Substitutions in an antibody Fv against a Bacteroidota DNA-binding protein

The target is a DNA-binding protein from Bacteroidota, or possibly one domain of it: MKTQSKTEAKKLAKAYSYNKEYADVPVYIIYCSRTEKYYVDTNGLIRLWEKLIGYYVNGVYTSEK

The starting Fv, numbered sequentially along each chain: VH: QVQLVQSGAEVKKPGSSVKVSCKASGGSISRTIISWVRQAPGQGLEWMGWIYPYSGETNYAQKFQGRVIITADESSNTAYMELNSLKSEDTAVYYCAKVNPFLDFYDGKIYMDVFLIWGQGTMVTVSS VL: DIVLTQTPLSLPVSLGDQASISCRSSQSLLDDDGDNNLHWYLQKPGQSPKLLIYKDSGYDSGVPDRFSGSGSGTDFTLKISRVEAEDLGVYFCSQGSQGNTVTFGAGTKLELK

Computed backbone of the complex, before any changes:
């Protein structure tokens, strides 16, 4: 799922991070400059035109600086 | 960062079995996919199968179906690959690799992407 | 089952040369988001393979900018603008677009003339 809303992407990442299958797994929030949209992913790979916004682990957020 | 350390080289006779271990450090294997890939001398990479230790779900490449058993022991943070009925053609370096799973929220299926973390490889030689 | 065909199988070069390695897929690897799900690994002599190109693109892991991927759903090219000694080894393309299985190309050995 990709969205123009940073808030929606963060809500989705937080919801995934509470799932038992994702316990202790970082759920990353990524911005793609080519589509101007946010998405979530668990592999942590950030393409050259992308920016890591932050991630959730077990419902706890860490921002990228 | 997670590191994967594999068991040592083995020399086996045709018809026997081998069990290679893959121990993780720096993170749990439970909610990751551990995949196994082999490479015969001078040859390319051949995917064998994977395990998702949290559920115990496995998936095997068709070529290895019936001969390979992939298991995991969460208490020792170790995955295993057992290959039975060895032939000389099974002489290869065997790698384990870690993939973070993507669980599709709507269909409940586990998806893989790329192999980010690889073990050092285990040489298995099958000769009489 | 998706088949990946790499050409050439061996690519002799001099340091400083451009290099181009092809991977052709039997099925389109383009997903609904417009990403090509084709990856490249480099296996240096005596080492395990390492991810070099993710989804036909560079990614933020220290991969040199002299490496670039391009492709069009079924035909993919890895280019090296100026070959350096640390680039020598075997390059593999891979895909996992069928969900829970993976296939690799046969590999292209980049080696000195």
């Amino acid at each position: 799922m990709k969205t123009q809303s940073k808030t929606e992407a963060k809500k989705l990442a937080k919801a995934y991070s509470y799932n038992k299958e994702y316990a202790d797994v970082p759920v990353y929030i990524i911005y793609c400059s080519r589509t101007e949209k946010y998405y979530v992913d668990t592999n942590g790979l950030i393409r050259l035109w992308e920016k890591l916004i932050g991630y959730y682990v077990n419902g706890v957020y860490t921002s990228e600086k | 960062q997670v590191q994967l350390v594999q068991s040592g080289a083995e020399v086996k006779k045709p018809g026997s079995s081998v069990k290679v271990s893959c121990k993780a450090s720096g993170g749990s294997i439970s909610r990751t996919i551990i995949s196994w890939v082999r490479q015969a001398p001078g040859q390319g990479l051949e995917w064998m199968g994977w395990i998702y230790p949290y559920s115990g779900e496995t998936n095997y490449a068709q070529k290895f179906q019936g001969r390979v058993i992939i298991t995991a022991d969460e208490s020792s943070n170790t995955a295993y690959m057992e290959l039975n009925s060895l032939k000389s053609e099974d002489t290869a370096v065997y790698y384990c690799a870690k993939v973070n799973p993507f669980l599709d929220f709507y269909d409940g299926k586990i998806y893989m992407d790329v192999f980010l973390i690889w073990g050092q490889g285990t040489m298995v030689t099958v000769s009489s | 089952d998706i088949v990946l065909t790499q050409t050439p199988l061996s690519l002799p070069v001099s340091l400083g040369d451009q290099a181009s390695i092809s991977c052709r897929s039997s099925q389109s690897l383009l997903d609904d988001d417009g990403d090509n799900n084709l990856h490249w690994y480099l296996q240096k002599p005596g080492q395990s393979p390492k991810l070099l190109i993710y989804k036909d693109s560079g990614y933020d892991s220290g991969v040199p900018d002299r490496f670039s991927g391009s492709g069009s759903g079924t035909d993919f090219t890895l280019k090296i603008s100026r070959v350096e000694a640390e680039d020598l080894g075997v390059y593999f393309c891979s895909q996992g677009s069928q969900g829970n299985t993976v296939t690799f190309g046969a590999g292209t050995k980049l080696e000195l003339k």

All structures and effects here are computational: prediction, not experiment, decides each outcome.

Round 1 makes heavy Val114Met in CDR-H3. The starting Fv has no reliably modelled position on the target, so the valine's contacts are unknown. Carrying Val114Met, the Fv is predicted to be a weaker binder than this parent sequence. Its placement stays uncertain, leaving the result unexplained, and valine is kept.

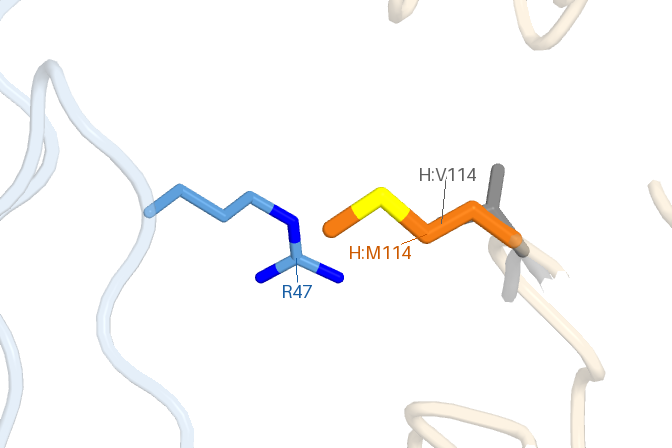
Heavy Val114Met and target Arg47, with the old binder laid onto the new pose, the old side chain gray, the new one orange and the target blue. Throughout, dashed lines are the polar contacts of just the one model drawn; the description keeps to bonds found in a majority of the models.

Round 2 makes heavy Phe102Gly, also in CDR-H3 and also without known contacts. Following this substitution, the complex shows improved predicted binding. The Fv now has a defined position, with the Gly102 backbone hydrogen-bonded to target Tyr22. Losing the bulky ring may let the loop bend and approach more closely. This becomes the parent sequence.

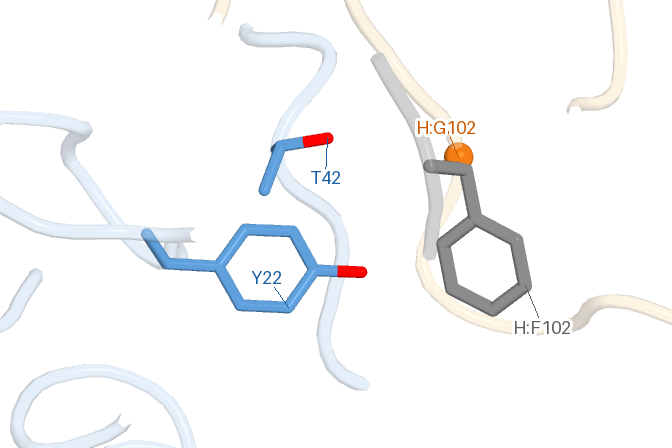
Heavy Phe102Gly with target Tyr22 and Thr42.

Round 3 combines heavy Arg31Gln and Val114Tyr with light Tyr54Phe and Ser57Asn. Heavy Arg31, in CDR-H1, hydrogen-bonds to the backbone of target Lys20, and Val114 grazes target Asn43 and Leu45. Light Tyr54, a framework residue, hydrogen-bonds to target Asn43, while Ser57 rests against target Trp49. If these substitutions are made, binding is expected to be far poorer. The placement becomes uncertain, perhaps because arginine's reach and tyrosine's hydroxyl disappear together. None is kept.

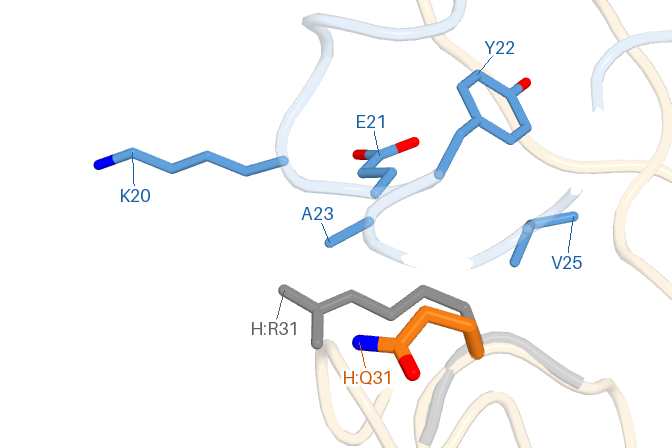
Heavy Arg31Gln with target Lys20, Glu21, Tyr22, Ala23 and Val25.

Round 4 makes heavy Tyr52Phe, Tyr54Phe and Asp104Pro, plus light Val102Ala. In heavy CDR-H2, Tyr52 hydrogen-bonds to the backbone of target Glu21, and Tyr54 lies against target Lys20 and Glu21. The other positions make no lasting contact. Carrying these substitutions, the Fv is predicted to be a stronger binder. Both phenylalanines lean on target Glu21, and Pro104 meets target Tyr16 and Tyr22, while light Ala102 stays clear. Proline suits aromatic neighbours and may stiffen CDR-H3, though the credit cannot be divided here. All enter the parent sequence.

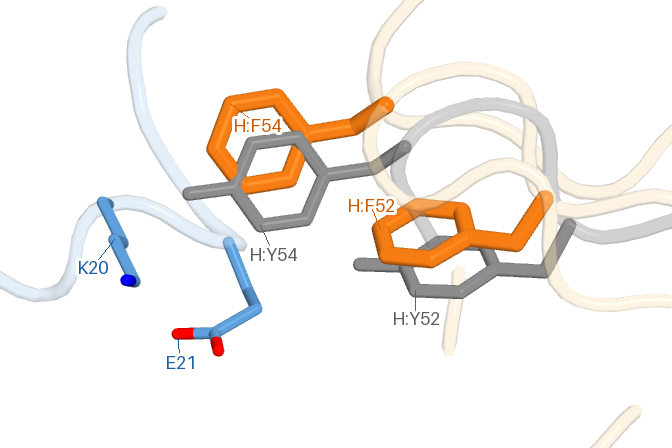
Heavy Tyr54Phe and Tyr52Phe with target Lys20 and Glu21.

Round 5 pairs heavy Leu116Phe with light Tyr54Ile. The leucine brushes target Leu45, while the tyrosine bonds to target Asn43 and lies against Leu45 and Arg47. Following these substitutions, the modelled complex shows severely impaired binding. No dependable placement remains. Isoleucine offers neither a ring nor a hydroxyl, and phenylalanine may crowd its site. Both are dropped.

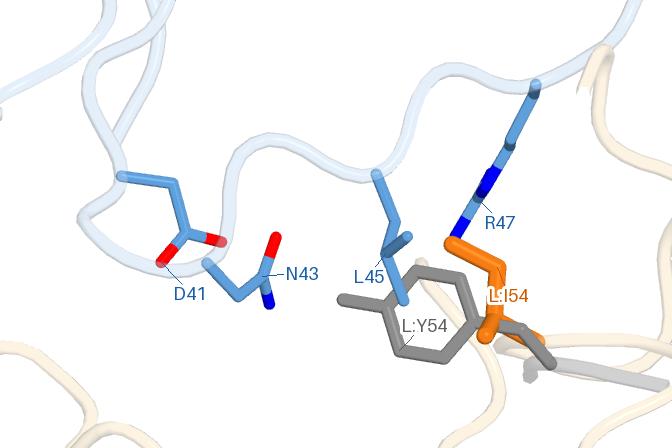
Light Tyr54Ile with target Asp41, Asn43, Leu45 and Arg47.

Round 6 makes heavy Val99Ser and Pro101Arg in CDR-H3. Val99 has no persistent contact, whereas Pro101 touches target Tyr22 and bonds through its backbone to target Thr42. If both are made, predicted binding is far better. Arg101 keeps those contacts and adds a salt bridge to target Glu21 and a hydrogen bond to Tyr22. Heavy Asn100 and Asp113 also settle against target Thr42 and Asn43, respectively. Charge pairing is the likely reason, although Ser99, still out of contact, could help shape the loop. Both join the parent sequence.

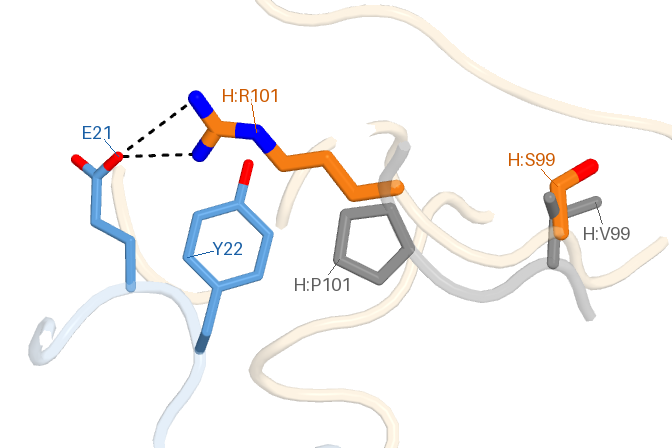
Heavy Pro101Arg and Val99Ser with target Glu21 and Tyr22.

Round 7 combines heavy Phe52Tyr and Leu116Ile with light Tyr54Leu and Lys55Asp. The heavy residues touch target Glu21 and Leu45, respectively, and both light residues touch target Arg47. Carrying this set, the Fv is expected to be a much weaker binder. Its position is unresolved, even though aspartate might seem to suit the target's arginine. Losing light Tyr54 is one possible cause. The parent sequence stands.

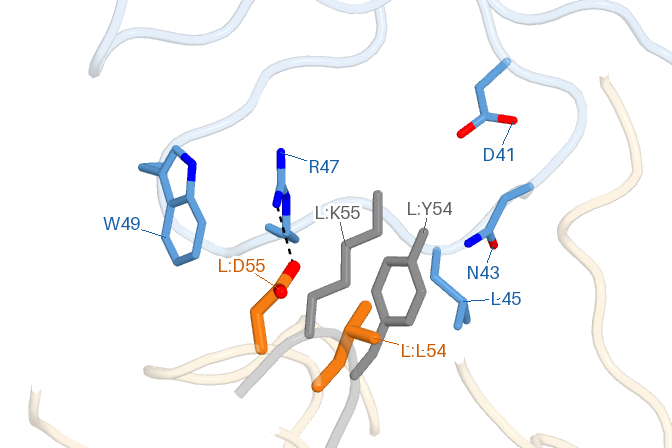
Light Tyr54Leu and Lys55Asp with target Asp41, Asn43, Leu45, Arg47 and Trp49.

Round 8 makes heavy Phe54Thr and Phe105Trp. The first ring lies against target Lys20 and Glu21, the second against target Tyr16. Following these substitutions, predicted binding is greatly impaired. Thr54 only skims target Glu21, while Trp105 turns to target Met1 and holds Tyr16 by a backbone hydrogen bond. The lost ring contacts probably outweigh these gains, and neither substitution is kept.

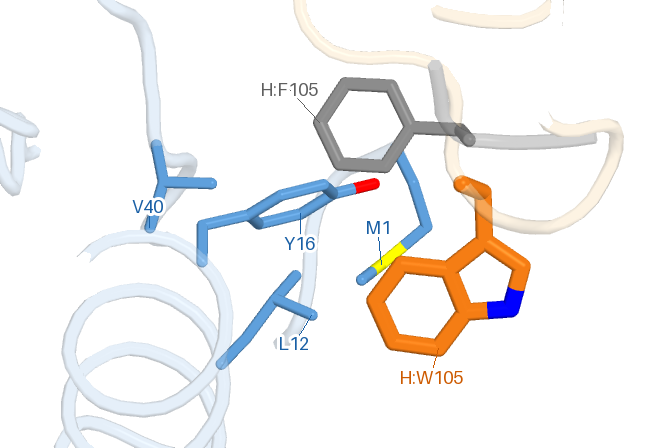
Heavy Phe105Trp with target Met1, Leu12, Tyr16 and Val40.

Round 9 pairs heavy Leu103Met with light Gly58Asp. Leu103 nestles among target Tyr16, Tyr22, Val40, Asp41 and Thr42, while Gly58, in CDR-L2, grazes target Arg47 and Leu48. If these are made, binding is expected to be poorer. Asp58 gains a backbone hydrogen bond with target Leu48, but Met103 loses target Tyr22, and heavy Arg101 no longer bonds to that tyrosine. Branched leucine may fit the site better. Both are discarded.

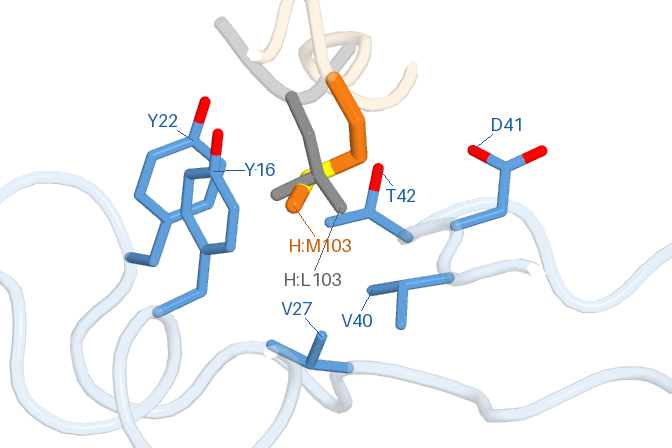
Heavy Leu103Met with target Tyr16, Tyr22, Val27, Val40, Asp41 and Thr42.

Round 10 makes heavy Phe105Met and Asp113Thr with light Asp33Val and Asp35Tyr. Phe105 touches target Tyr16, and Asp113 bonds to target Asn43 close to the like-charged Asp41. In CDR-L1, Asp33 contacts target Lys2, and Asp35 forms a salt bridge with target Arg47. Carrying these substitutions, the Fv is predicted to bind about as well as the parent sequence. Met105 shifts to target Met1, Thr113 loses contact, and Val33 and Tyr35 rest against their old partners. Relief of charge repulsion may offset the lost bonds. The parent sequence is retained.

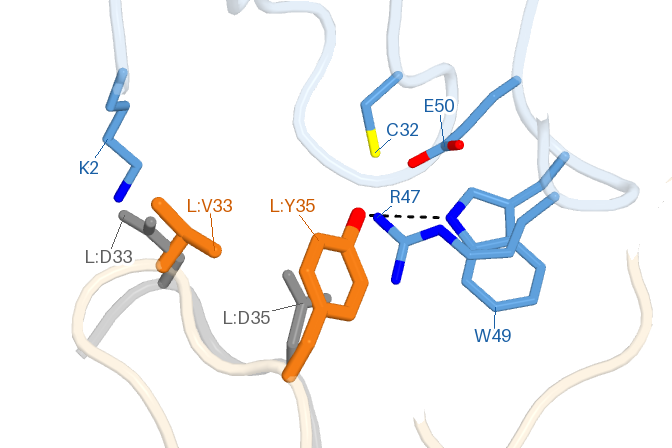
Light Asp35Tyr and Asp33Val with target Lys2, Cys32, Arg47, Trp49 and Glu50.

Round 11 combines heavy Leu103Gly and Leu116Gln with light Asp35Tyr and Asp60Val. The leucines touch the patch around target Tyr22 and target Leu45, respectively. Asp35 pairs with target Arg47, and Asp60 bonds backbone to backbone with target Ile46. Following these substitutions, the modelled complex shows sharply impaired binding. Gln116 keeps its contact and Tyr35 hydrogen-bonds to target Arg47 and Glu50, but Val60 disengages and Gly103 scarcely reaches the target. Emptying the leucine's site at heavy 103 probably contributes. None is carried forward.

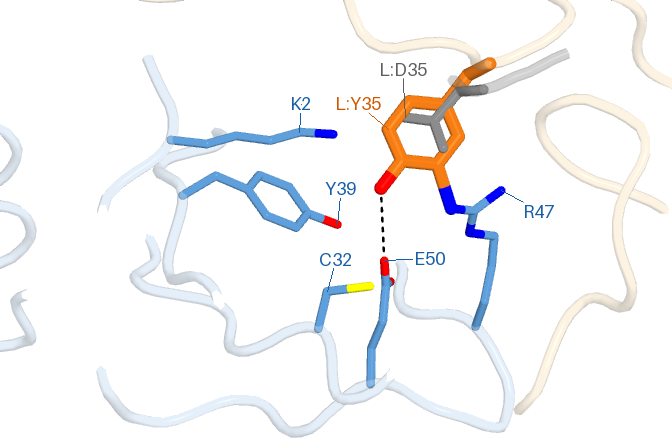
Light Asp35Tyr with target Lys2, Cys32, Tyr39, Arg47 and Glu50.

Round 12 pairs heavy Arg31Pro with light Asp33Ser. The arginine bonds to the backbone of target Lys20 and lies along Glu21, Tyr22 and Val25, while the aspartate contacts target Lys2. If both are made, predicted binding is far poorer. Pro31 retains only target Val25, and Ser33 bonds to the backbone of target Met1. Proline's lack of reach and of a hydrogen-bond donor is a plausible cause. Both are dropped.

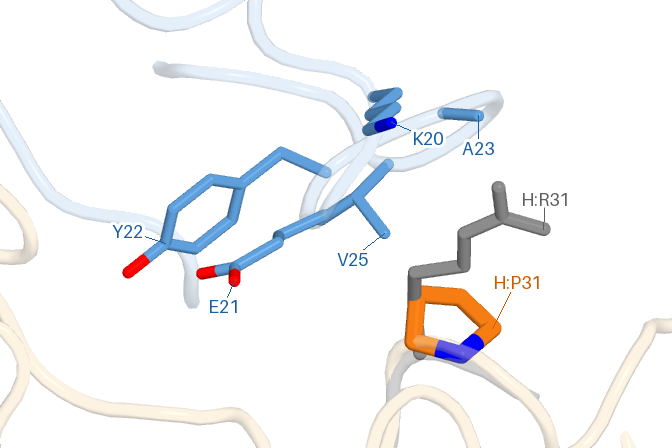
Heavy Arg31Pro with target Lys20, Glu21, Tyr22, Ala23 and Val25.

Round 13 makes heavy Leu103Ser alone, replacing the side chain between the target's tyrosines and Val40. Carrying Leu103Ser, the Fv is expected to be a weaker binder. Serine loses target Tyr16 and Tyr22 and only brushes Val40, Asp41 and Thr42. It is probably too small and polar for this largely hydrophobic patch, and leucine stays.

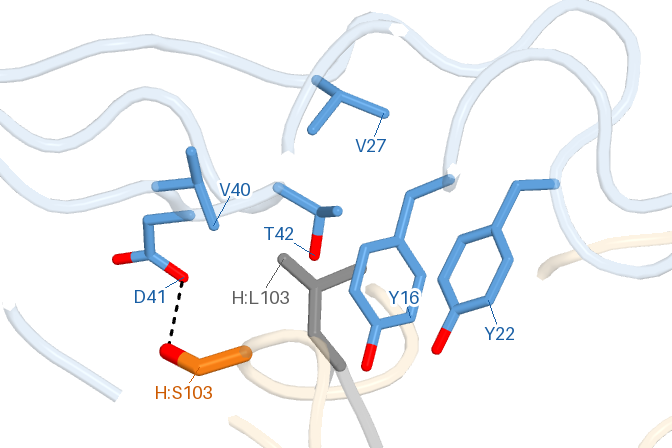
Heavy Leu103Ser with target Tyr16, Tyr22, Val27, Val40, Asp41 and Thr42.

Round 14 makes heavy Phe52Tyr alone, restoring the hydroxyl to the ring against target Glu21. Following this substitution, the complex shows impaired predicted binding. Tyr52 hydrogen-bonds to the glutamate's backbone and side chain, but heavy Arg31 loses contact with target Tyr22, and heavy Arg101 loses its hydrogen bond there. The new bonds seem to come at the neighbours' expense, so phenylalanine remains.

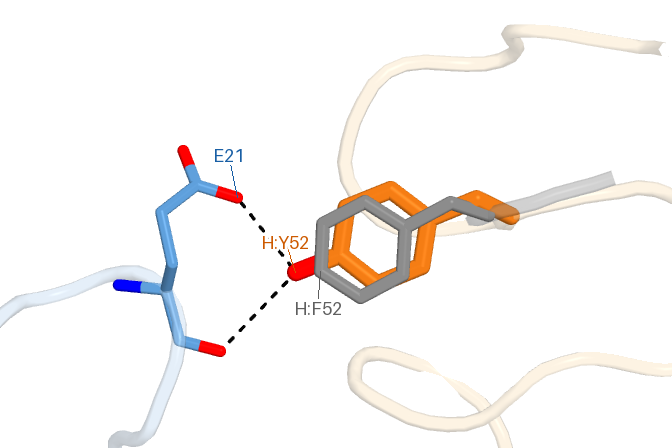
Heavy Phe52Tyr with target Glu21.

Round 15 combines heavy Leu103His and Val114His with light Asp35Trp and Asp60Val. Leu103 fills its hydrophobic patch, Val114 skims target Asn43 and Leu45, and the aspartates hold target Arg47 and Ile46, respectively. If these substitutions are made, binding is expected to be much poorer. The complex can no longer be modelled reliably, so no single cause can be identified. All are discarded.

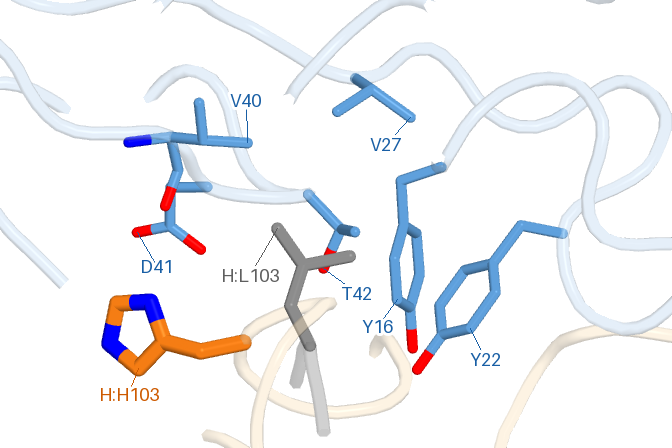
Heavy Leu103His with target Tyr16, Tyr22, Val27, Val40, Asp41 and Thr42.

Round 16 pairs heavy Val114Met with light Tyr54Gln. The valine lightly touches target Asn43 and Leu45, and the tyrosine spans target Asn43, Leu45 and Arg47. Carrying both, the Fv is predicted to be a weaker binder. Gln54 hydrogen-bonds to target Asn43 and the Leu45 backbone but lacks the ring's broad contact, and heavy Asp113 and Leu116 lose their hold. The missing ring may matter, though Val114Met also fared worse alone in round 1. Neither is kept.

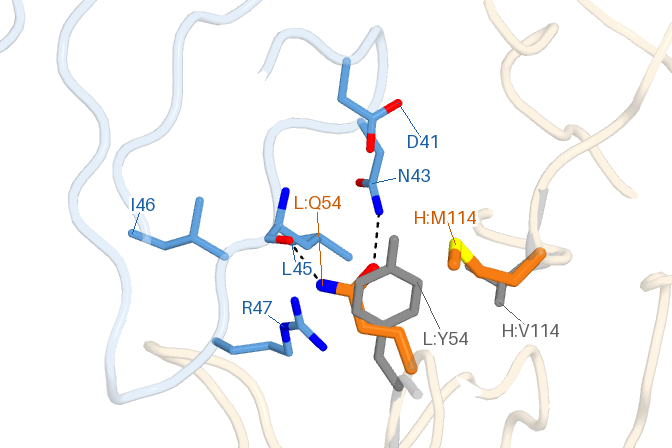
Light Tyr54Gln and heavy Val114Met with target Asp41, Asn43, Leu45, Ile46 and Arg47.

The best design is the one from round 6, with a confidently modelled interface and far better predicted binding than the start. It carries heavy Tyr52Phe, Tyr54Phe, Val99Ser, Pro101Arg, Phe102Gly and Asp104Pro, plus light Val102Ala.

Its sequence is: VH: QVQLVQSGAEVKKPGSSVKVSCKASGGSISRTIISWVRQAPGQGLEWMGWIFPFSGETNYAQKFQGRVIITADESSNTAYMELNSLKSEDTAVYYCAKSNRGLPFYDGKIYMDVFLIWGQGTMVTVSS VL: DIVLTQTPLSLPVSLGDQASISCRSSQSLLDDDGDNNLHWYLQKPGQSPKLLIYKDSGYDSGVPDRFSGSGSGTDFTLKISRVEAEDLGVYFCSQGSQGNTATFGAGTKLELK

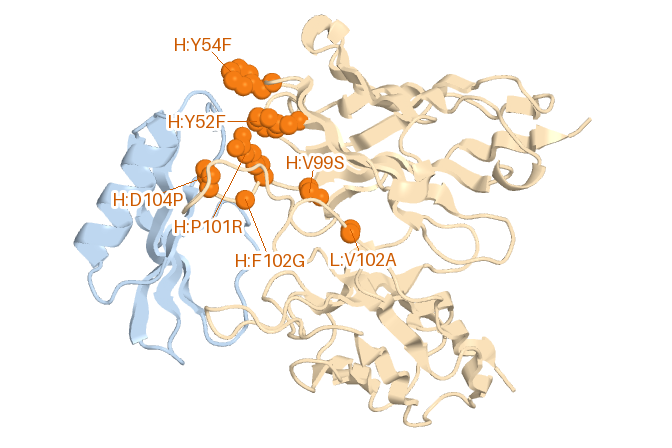
The final complex, with the target pale blue, the binder pale orange and side chains that differ from the start as orange spheres.

Against this target, the predictions favor an interface centred on CDR-H3: arginine at heavy 101 to pair with target Glu21, glycine at 102 to approach Tyr22, and hydrophobic Leu103 and Pro104 against Tyr16 and Tyr22. Around target Lys20 and Glu21, they favor the long heavy Arg31 and phenylalanine rings at heavy 52 and 54. Along target Asn43 to Arg47, they favor light Tyr54, with both ring and hydroxyl, supported by heavy Leu116 and light Asp60. The evidence for heavy 102, 103 and 52 comes partly from single substitutions, while the rest depends on combinations.

The predictions argue against shrinking heavy Leu103 or making it polar, replacing light Tyr54 or heavy Arg31, and enlarging heavy Val114. They also discourage adding a hydrogen bond, as with heavy Tyr52, when neighbouring residues lose their contacts in exchange.